The target was a peptidase M15C domain-containing protein from Actinomycetes, with the sequence: MSTSQNGYPALDGRVTGPLPRLRVWRIPGTGRHLALRDGSTGFLLVHLAMWFDRKVEDIDAGVWDEWGYAFRPVRGYVALSNHASGTAMDLNATQHPLGRADTFSPAEEKLILSRVNGFYAGCIRWGGEYRGRPDEMHFEIDRGIGACERKARALLDSPRGRKILAANPGARKVIES

The starting design was a 63-residue minibinder: MTFDKFAKQAKKLKGDHLDNIYEEANIILEAAIKNSGGAAKKKAERDLEKVKKLYEKLKKEQQ

The predicted pose of the binder on its target:
């Protein structure tokens, strides 16, 4: 079983059957869905996406350029992207091309950094922080499942958490199991 | 996701972005097929077939 860069096992694309698996997550307040790892990690990413949509950029604007799970074989010994384990998402990808820095305003960058590094207790990392090529559309899980479960459970009854659970029936049971 | 939604978006995308929206559409439609019956399932099956055909066409055109 291959793992992606953050250590999570790659998924096989199924949305049914035993864990680990994908869930097609609806992002409340938008017309977008994301295929992300079922459970706490997908919940956290959707929670961030809701915040991003309201406080940073409208993710419904323009083309559909939000995506999560992607698994494609890579040639050579390159590690699989965190999209392959369902623990990464791109938001407004056509507006934030791979390798382009400063695609957000300075104020937006400060909001994103404060949000990912403070609020989520390190569970989510922003691709704009990469030491090499920046990937400013990209957000990914950056902690193991225990930390993510603790953070997700703390957020289930938050205002955004309640909306996520209402829009995604059955997700609470997986997170709490 | 429907074929019409995929087609509208996919025609504006290239390369990795086209691949990404295709993979997302594929997963969403397969979930709809698995979780539906009757007319809804058949609609999702037709949509997925059309999505796959359009994706292959667009990939060839972008070569």
């Amino acid at each position: 079983m291959s793992t992606s860069q953050n250590g999570y096992p790659a998924l096989d694309g199924r949305v049914t059957g035993p864990l680990p698996r994908l869930r097609v997550w609806r992002i409340p307040g938008t017309g977008r869905h994301l295929a992300l790892r079922d459970g706490s990690t997908g919940f956290l990413l959707v929670h961030l996406a809701m915040w991003f949509d309201r406080k940073v950029e409208d993710i419904d604007a323009g083309v559909w350029d939000e995506w999560g799970y992607a698994f494609r074989p890579v040639r050579g010994y390159v590690a699989l992207s965190n999209h392959a384990s369902g623990t990464a998402m791109d938001l407004n990808a056509t507006q934030h091309p791979l390798g382009r820095a400063d695609t957000f305003s300075p104020a937006e960058e400060k909001l994103i950094l404060s949000r990912v590094n403070g609020f989520y207790a390190g569970c989510i990392r922003w691709g704009g922080e990469y030491r090499g090529r920046p990937d400013e559309m990209h957000f990914e899980i950056d902690r193991g499942i225990g930390a993510c479960e603790r953070k997700a459970r703390a957020l289930l009854d938050s205002p955004r958490g309640r909306k996520i659970l209402a829009a995604n029936p059955g997700a609470r049971k997986v997170i709490e199991s | 996701m429907t074929f019409d939604k995929f087609a509208k978006q996919a025609k504006k995308l290239k390369g990795d972005h086209l691949d990404n929206i295709y993979e997302e559409a594929n997963i969403i439609l397969e979930a709809a097929i698995k979780n539906s019956g009757g007319a809804a399932k058949k609609k999702a099956e037709r949509d997925l077939e059309k999505v796959k055909k359009l994706y292959e066409k667009l990939k060839k055109e972008q070569q």

The site consisted mainly of a target loop running from Val63 to Arg72, together with strand residues including Leu22, Val24 and Ala35. The binder's N-terminus and first helix met the target's Val63 and Trp64, while its second helix lay across Trp67, Tyr69 and the strands.

All structures and binding effects reported here were computed, and none was measured. Each variant was made from the best design so far, the incumbent, and its edit was carried forward only if predicted binding improved.

## Variant 1: I21L

The I21L mutant was predicted to bind the target more avidly than the starting design, and became the incumbent. In the second helix, Ile21 had touched the target's Trp64 and Trp67. Leucine touched only Trp64, while the binder's Ile28 gained contact with the target's His33. Leucine branches further from the backbone, which may have let the helix settle more favorably.

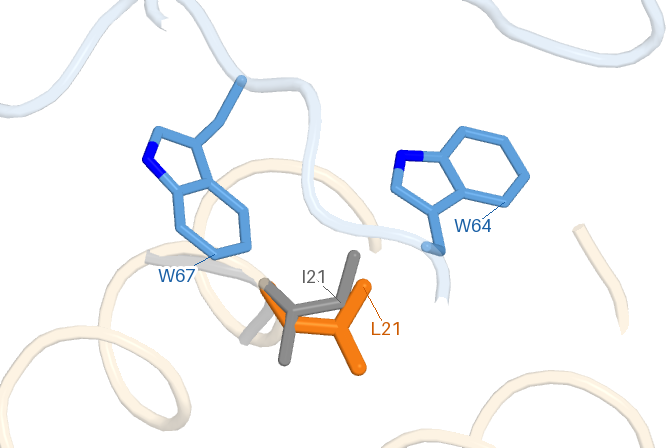
I21L beside the target's Trp64 and Trp67, with the old side chain in gray, the new one in orange and target residues in blue. Throughout, dashed lines are the polar contacts of just the one model drawn; the text follows the consensus of the predictions, so the two can differ.

## Variant 2: K12E

With K12E, predicted binding deteriorated versus the incumbent. Both lysine and glutamate rested against the target's Val63 from the first helix, so the contacts did not explain the loss. The negative charge or the shorter aliphatic stem may have been responsible.

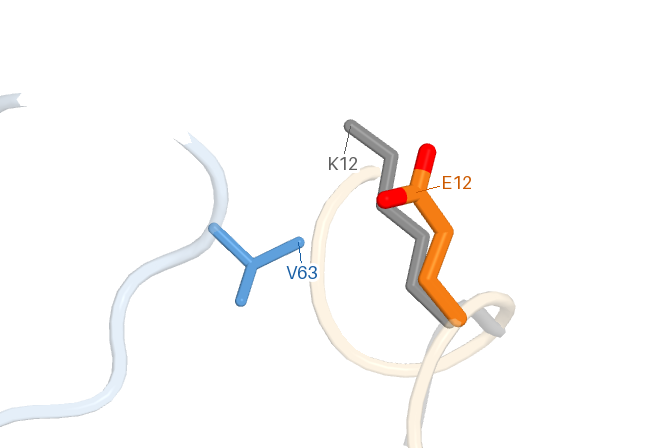
K12E beside the target's Val63.

## Variant 3: E23N

When the binder took on E23N, the computed result was a large improvement in binding, and the edit was kept. Glu23, in the second helix, had lain against the target's Ala70 and hydrogen-bonded to the backbone of Phe71. Asparagine bonded to the target backbone at Tyr69 instead. A short, neutral amide plausibly fitted this loop better and cost less to remove from water than a carboxylate.

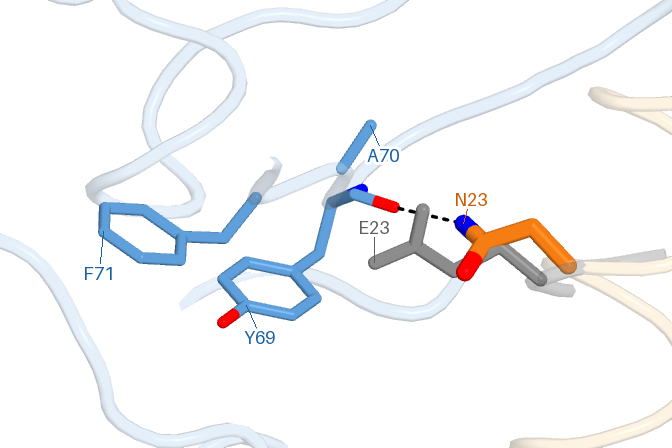
E23N with the target's Tyr69, Ala70 and Phe71.

## Variant 4: K5E

Under K5E, predicted affinity stayed near the incumbent's. Glutamate preserved the contact that Lys5, in the first helix, made with the target's Trp64, suggesting that this contact did not depend on charge.

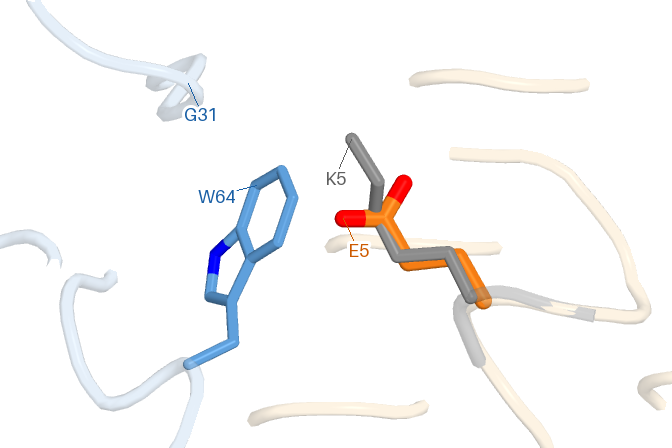
K5E with the target's Gly31 and Trp64.

## Variant 5: K5R

The sequence containing K5R was modelled as binding with essentially unchanged tightness. Arginine kept lysine's contact with the target's Trp64 and added a hydrogen bond to the backbone of Gly31, but approached the target's like-charged Arg32. These effects may have cancelled, or the position may simply have mattered little.

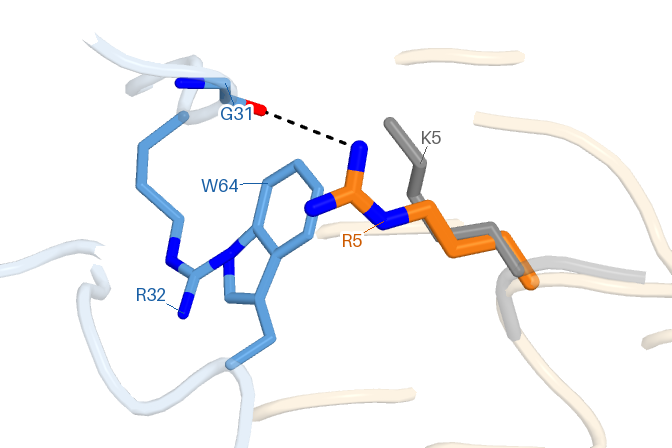
K5R with the target's Gly31, Arg32 and Trp64.

## Variant 6: M1G

The M1G mutant was expected to bind far less avidly than the incumbent. The binder's N-terminal methionine had lain against the target's Trp64, whereas glycine made no lasting contact. The binder's Glu24 and Ala25 now met that tryptophan, but apparently could not replace a flexible, nonpolar side chain against the indole ring.

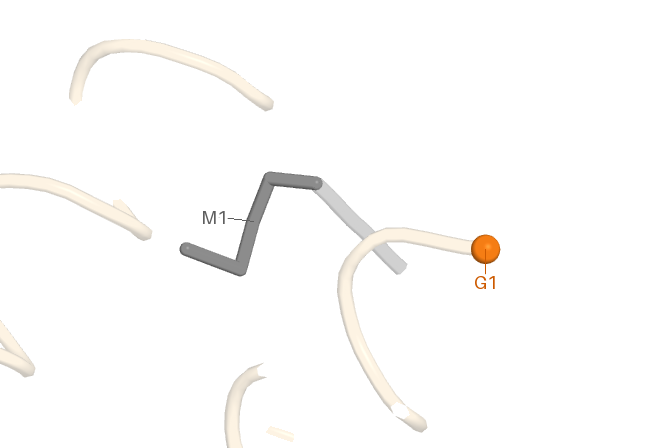
M1G, with the old binder laid onto the new pose and no target residue near enough to draw.

## Variant 7: L13D

With L13D, computed binding deteriorated sharply versus the incumbent. Leu13, in the loop after the first helix, had made a hydrophobic contact with the target's Val63. The variant could not be placed reliably on the target, leaving its contacts unknown. A carboxylate was probably a poor partner for that nonpolar side chain.

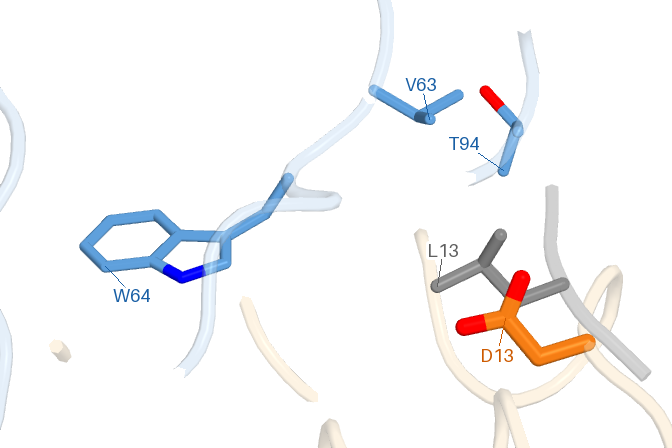
L13D with the target's Val63, Trp64 and Thr94.

## Variant 8: K12V

Introducing K12V resulted in a predicted loss of binding. Valine only grazed the target's Val63, against which lysine had rested, and the binder's Leu13 lost its own contact there. Taken with K12E, this suggested that position 12 needed more nonpolar reach than either replacement offered.

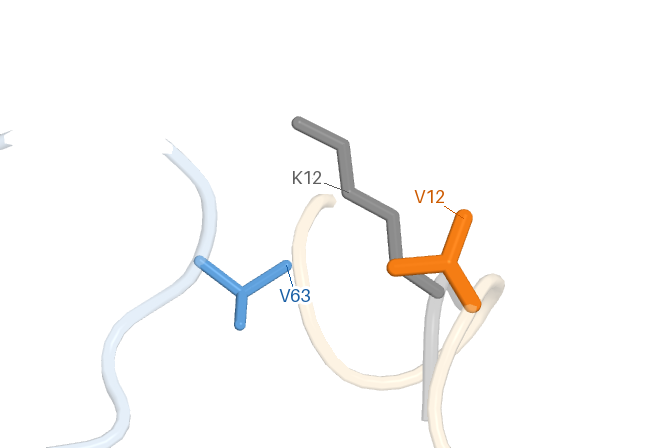
K12V beside the target's Val63.

## Variant 9: Q9S

Under Q9S, predicted affinity improved greatly over the incumbent, and the edit was carried forward. Like glutamine, serine in the first helix touched the target's Val63 and Trp64 and hydrogen-bonded to the Trp64 backbone. Elsewhere, the binder's Leu21 gained contact with the target's Trp67, while its Lys5 parted from Trp64. Making the bond with a shorter side chain may have let the binder sit more snugly.

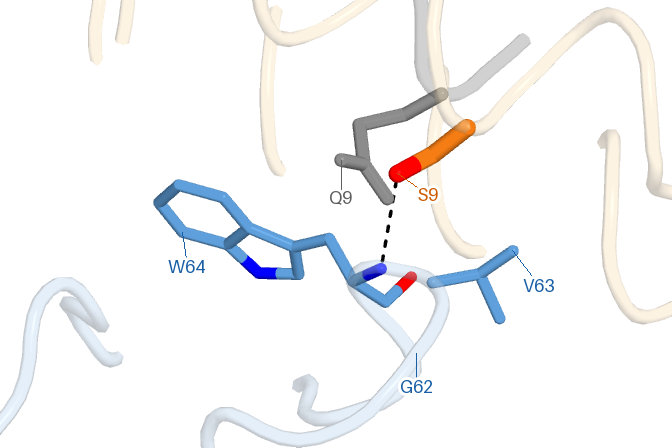
Q9S with the target's Gly62, Val63 and Trp64.

## Variant 10: I28Y

The sequence containing I28Y was predicted to bind about as tightly as the incumbent. In the second helix, tyrosine kept isoleucine's contacts with the target's Val24 and His33 but lost Trp64. The binder's Met1 gained contact with His33, including a hydrogen bond from its own backbone, and its Glu24 reached the target's Leu34. Gains and losses seemed to balance.

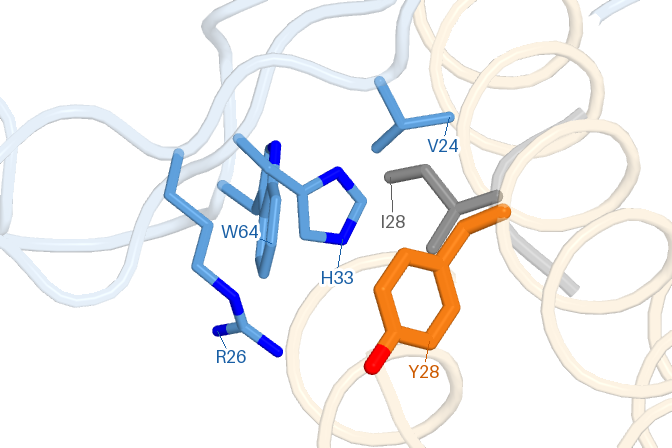
I28Y with the target's Val24, Arg26, His33 and Trp64.

## Variant 11: K34F

The K34F mutant was expected to bind much as the incumbent did. Lysine and phenylalanine both leaned on the target's Thr16 from late in the second helix, and the aromatic ring brought no evident advantage.

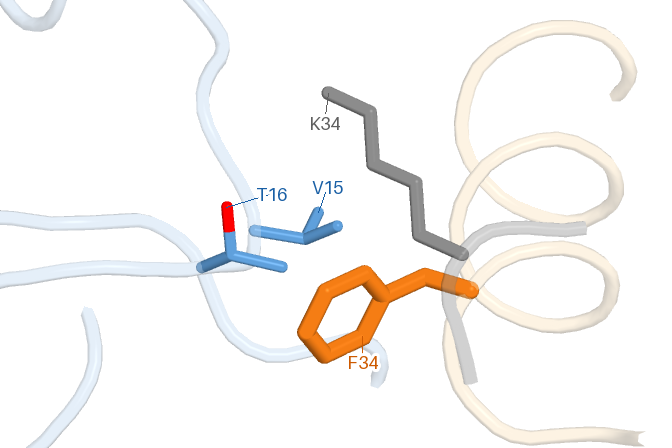
K34F with the target's Val15 and Thr16.

## Variant 12: A40E

With A40E, modelled binding held steady versus the incumbent. Neither residue at this third-helix position made persistent contact with the target, so the added charge presumably lay outside the interface.

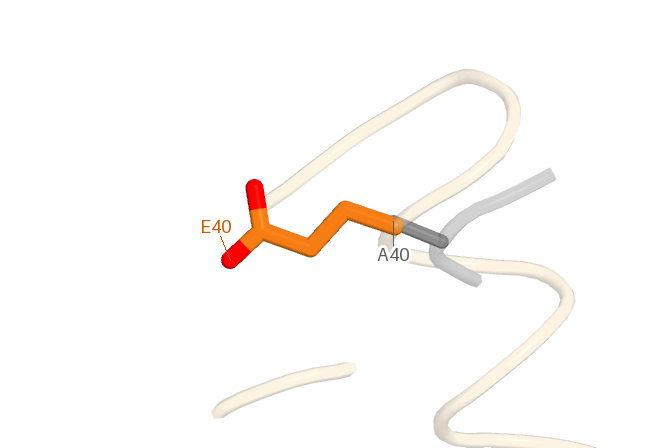
A40E, with no target residue near enough to draw.

## Variant 13: K34M

When the binder took on K34M, the result was no appreciable change in predicted binding. Methionine met the target's Thr16 as lysine and phenylalanine had, suggesting that various long side chains could supply this contact.

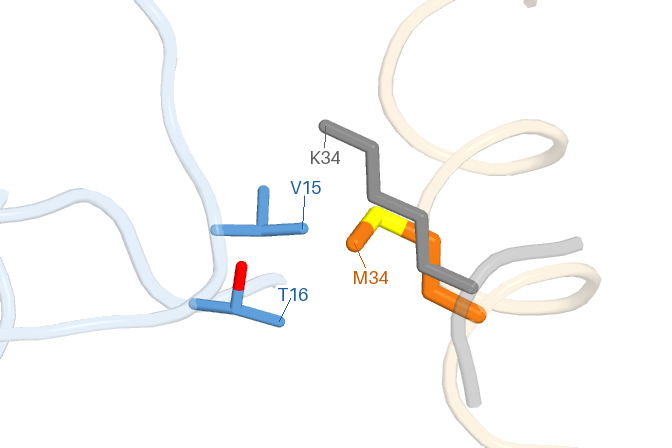
K34M with the target's Val15 and Thr16.

## Variant 14: D19Q

D19Q roughly retained the incumbent's computed affinity. Asp19, in the second helix, had only brushed the target's Arg72, and glutamine made no stable contact. Any attraction between the opposite charges had apparently contributed little.

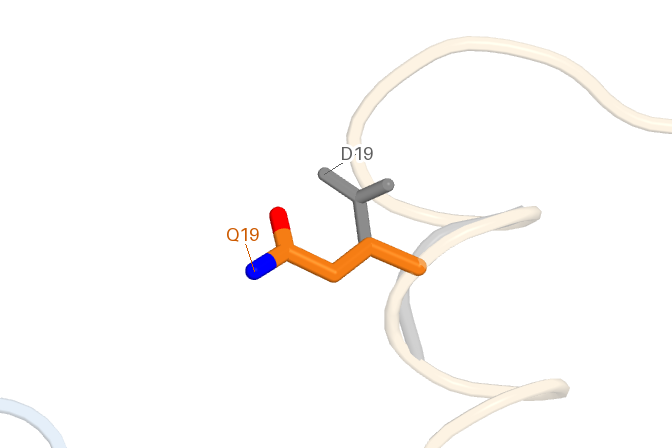
D19Q, with no target residue close enough to show.

## Variant 15: K52Y

The sequence containing K52Y bound with much the same predicted tightness as the incumbent. Neither lysine nor tyrosine engaged the target from this third-helix position, which probably explained the indifference.

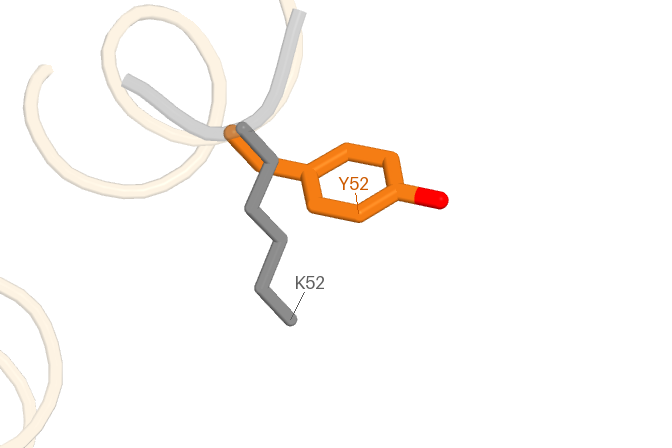
K52Y, with no target residue within drawing range.

## Variant 16: N35S

The N35S mutant was predicted to bind about as well as the incumbent. Asn35, late in the second helix, had made glancing contact with the target's Thr16. The shorter serine gave this up at no apparent cost.

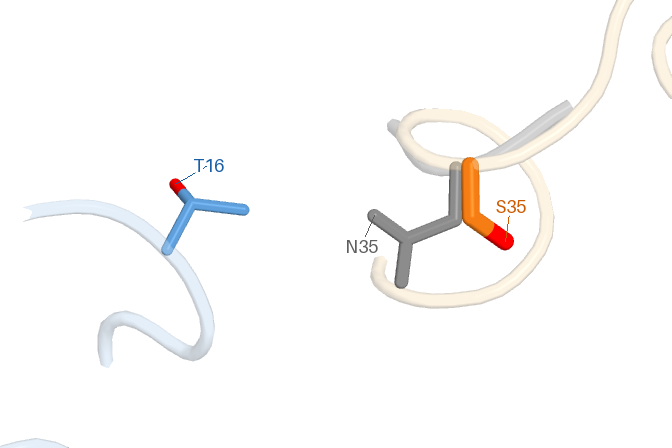
N35S with the target's Thr16.

## Variant 17: K12Y

With K12Y, computed binding held steady versus the incumbent. Tyrosine maintained lysine's contact with the target's Val63. Its ring may have provided the nonpolar reach that glutamate and valine lacked, although those were tried on earlier incumbents. A positive charge did not appear necessary.

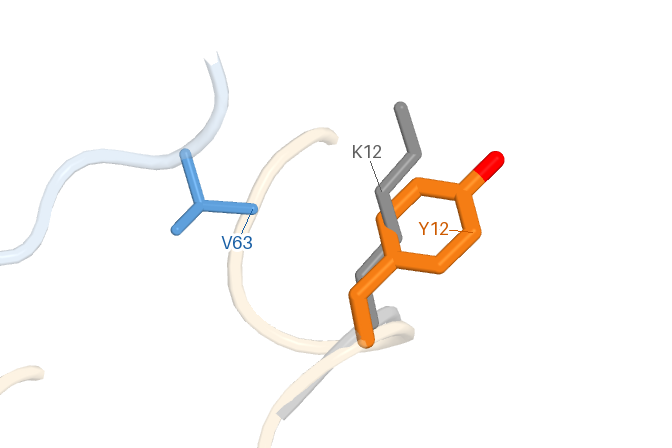
K12Y beside the target's Val63.

## Variant 18: E24H

Introducing E24H produced little change in predicted binding. Glu24, in the second helix, had hydrogen-bonded to the target backbone at Ala35 and Gly68. Histidine instead bonded to the backbone and side chain of the target's His33, and touched His33, Leu34 and Trp64 while keeping contact with Trp67.

The binder's Met1 backbone also bonded to His33, and its His17 reached the target's Ala93, but its Ile27 and Ile28 lost the target's Ala35 and Trp64, respectively. One network seemed to have replaced another of similar value.

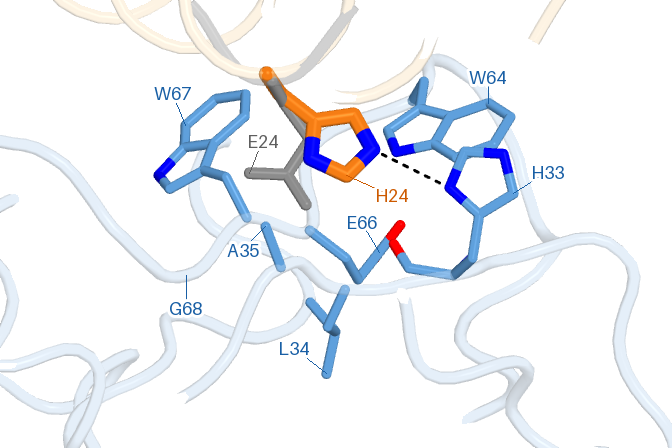
E24H with target residues including His33, Leu34, Ala35, Trp64, Trp67 and Gly68.

## Variant 19: H17I

Under H17I, the incumbent's predicted affinity was essentially retained. His17, early in the second helix, had touched the target's Trp67 and Thr94, and isoleucine kept only Trp67. An aliphatic side chain thus seemed sufficient, and the threonine contact dispensable.

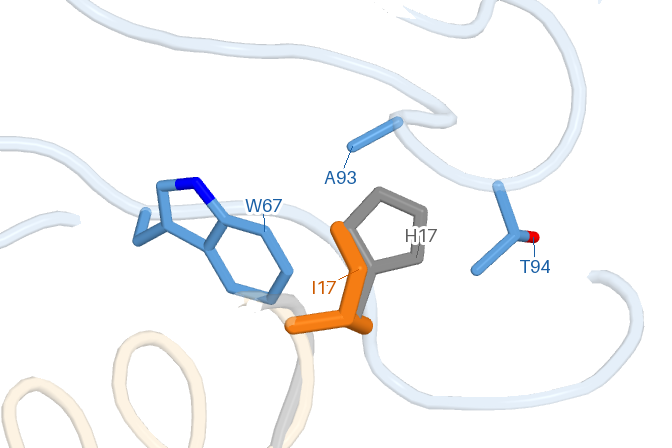
H17I with the target's Trp67, Ala93 and Thr94.

## The resulting design

The best design combined I21L/E23N/Q9S and was predicted to bind far better than the start, with a confidently modelled interface.

Its sequence was: MTFDKFAKSAKKLKGDHLDNLYNEANIILEAAIKNSGGAAKKKAERDLEKVKKLYEKLKKEQQ

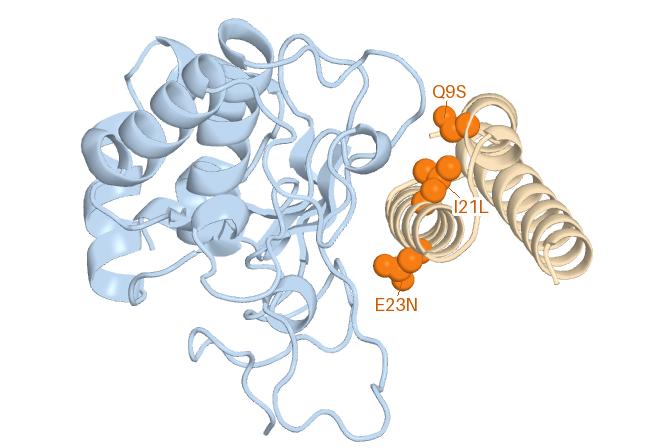
The final complex, with the target in pale blue, the binder in pale orange and the side chains that differ from the start as orange spheres.

The predictions favored a binder that covered the target's Val63, Trp64 and Trp67 with nonpolar surface. Methionine at position 1, leucine at 13 and 21, and a far-reaching side chain such as lysine or tyrosine at 12 served this role. The largest computed gains came from short, neutral polar residues, Ser9 and Asn23, which bonded to the target backbone at Trp64 and Tyr69.

Binder position 24 accepted either glutamate or histidine as a hydrogen-bonding partner, and positions 17, 28 and 34 accepted other bulky side chains. The binder's Asn20, Ile27 and Ala31 also lay in the interface but were never varied, while the edits at 5, 19, 35, 40 and 52 made little difference. The predictions argued against glutamate or valine at 12, and most strongly against removing the side chain at 1, placing aspartate at 13, or keeping the longer glutamine at 9 and glutamate at 23.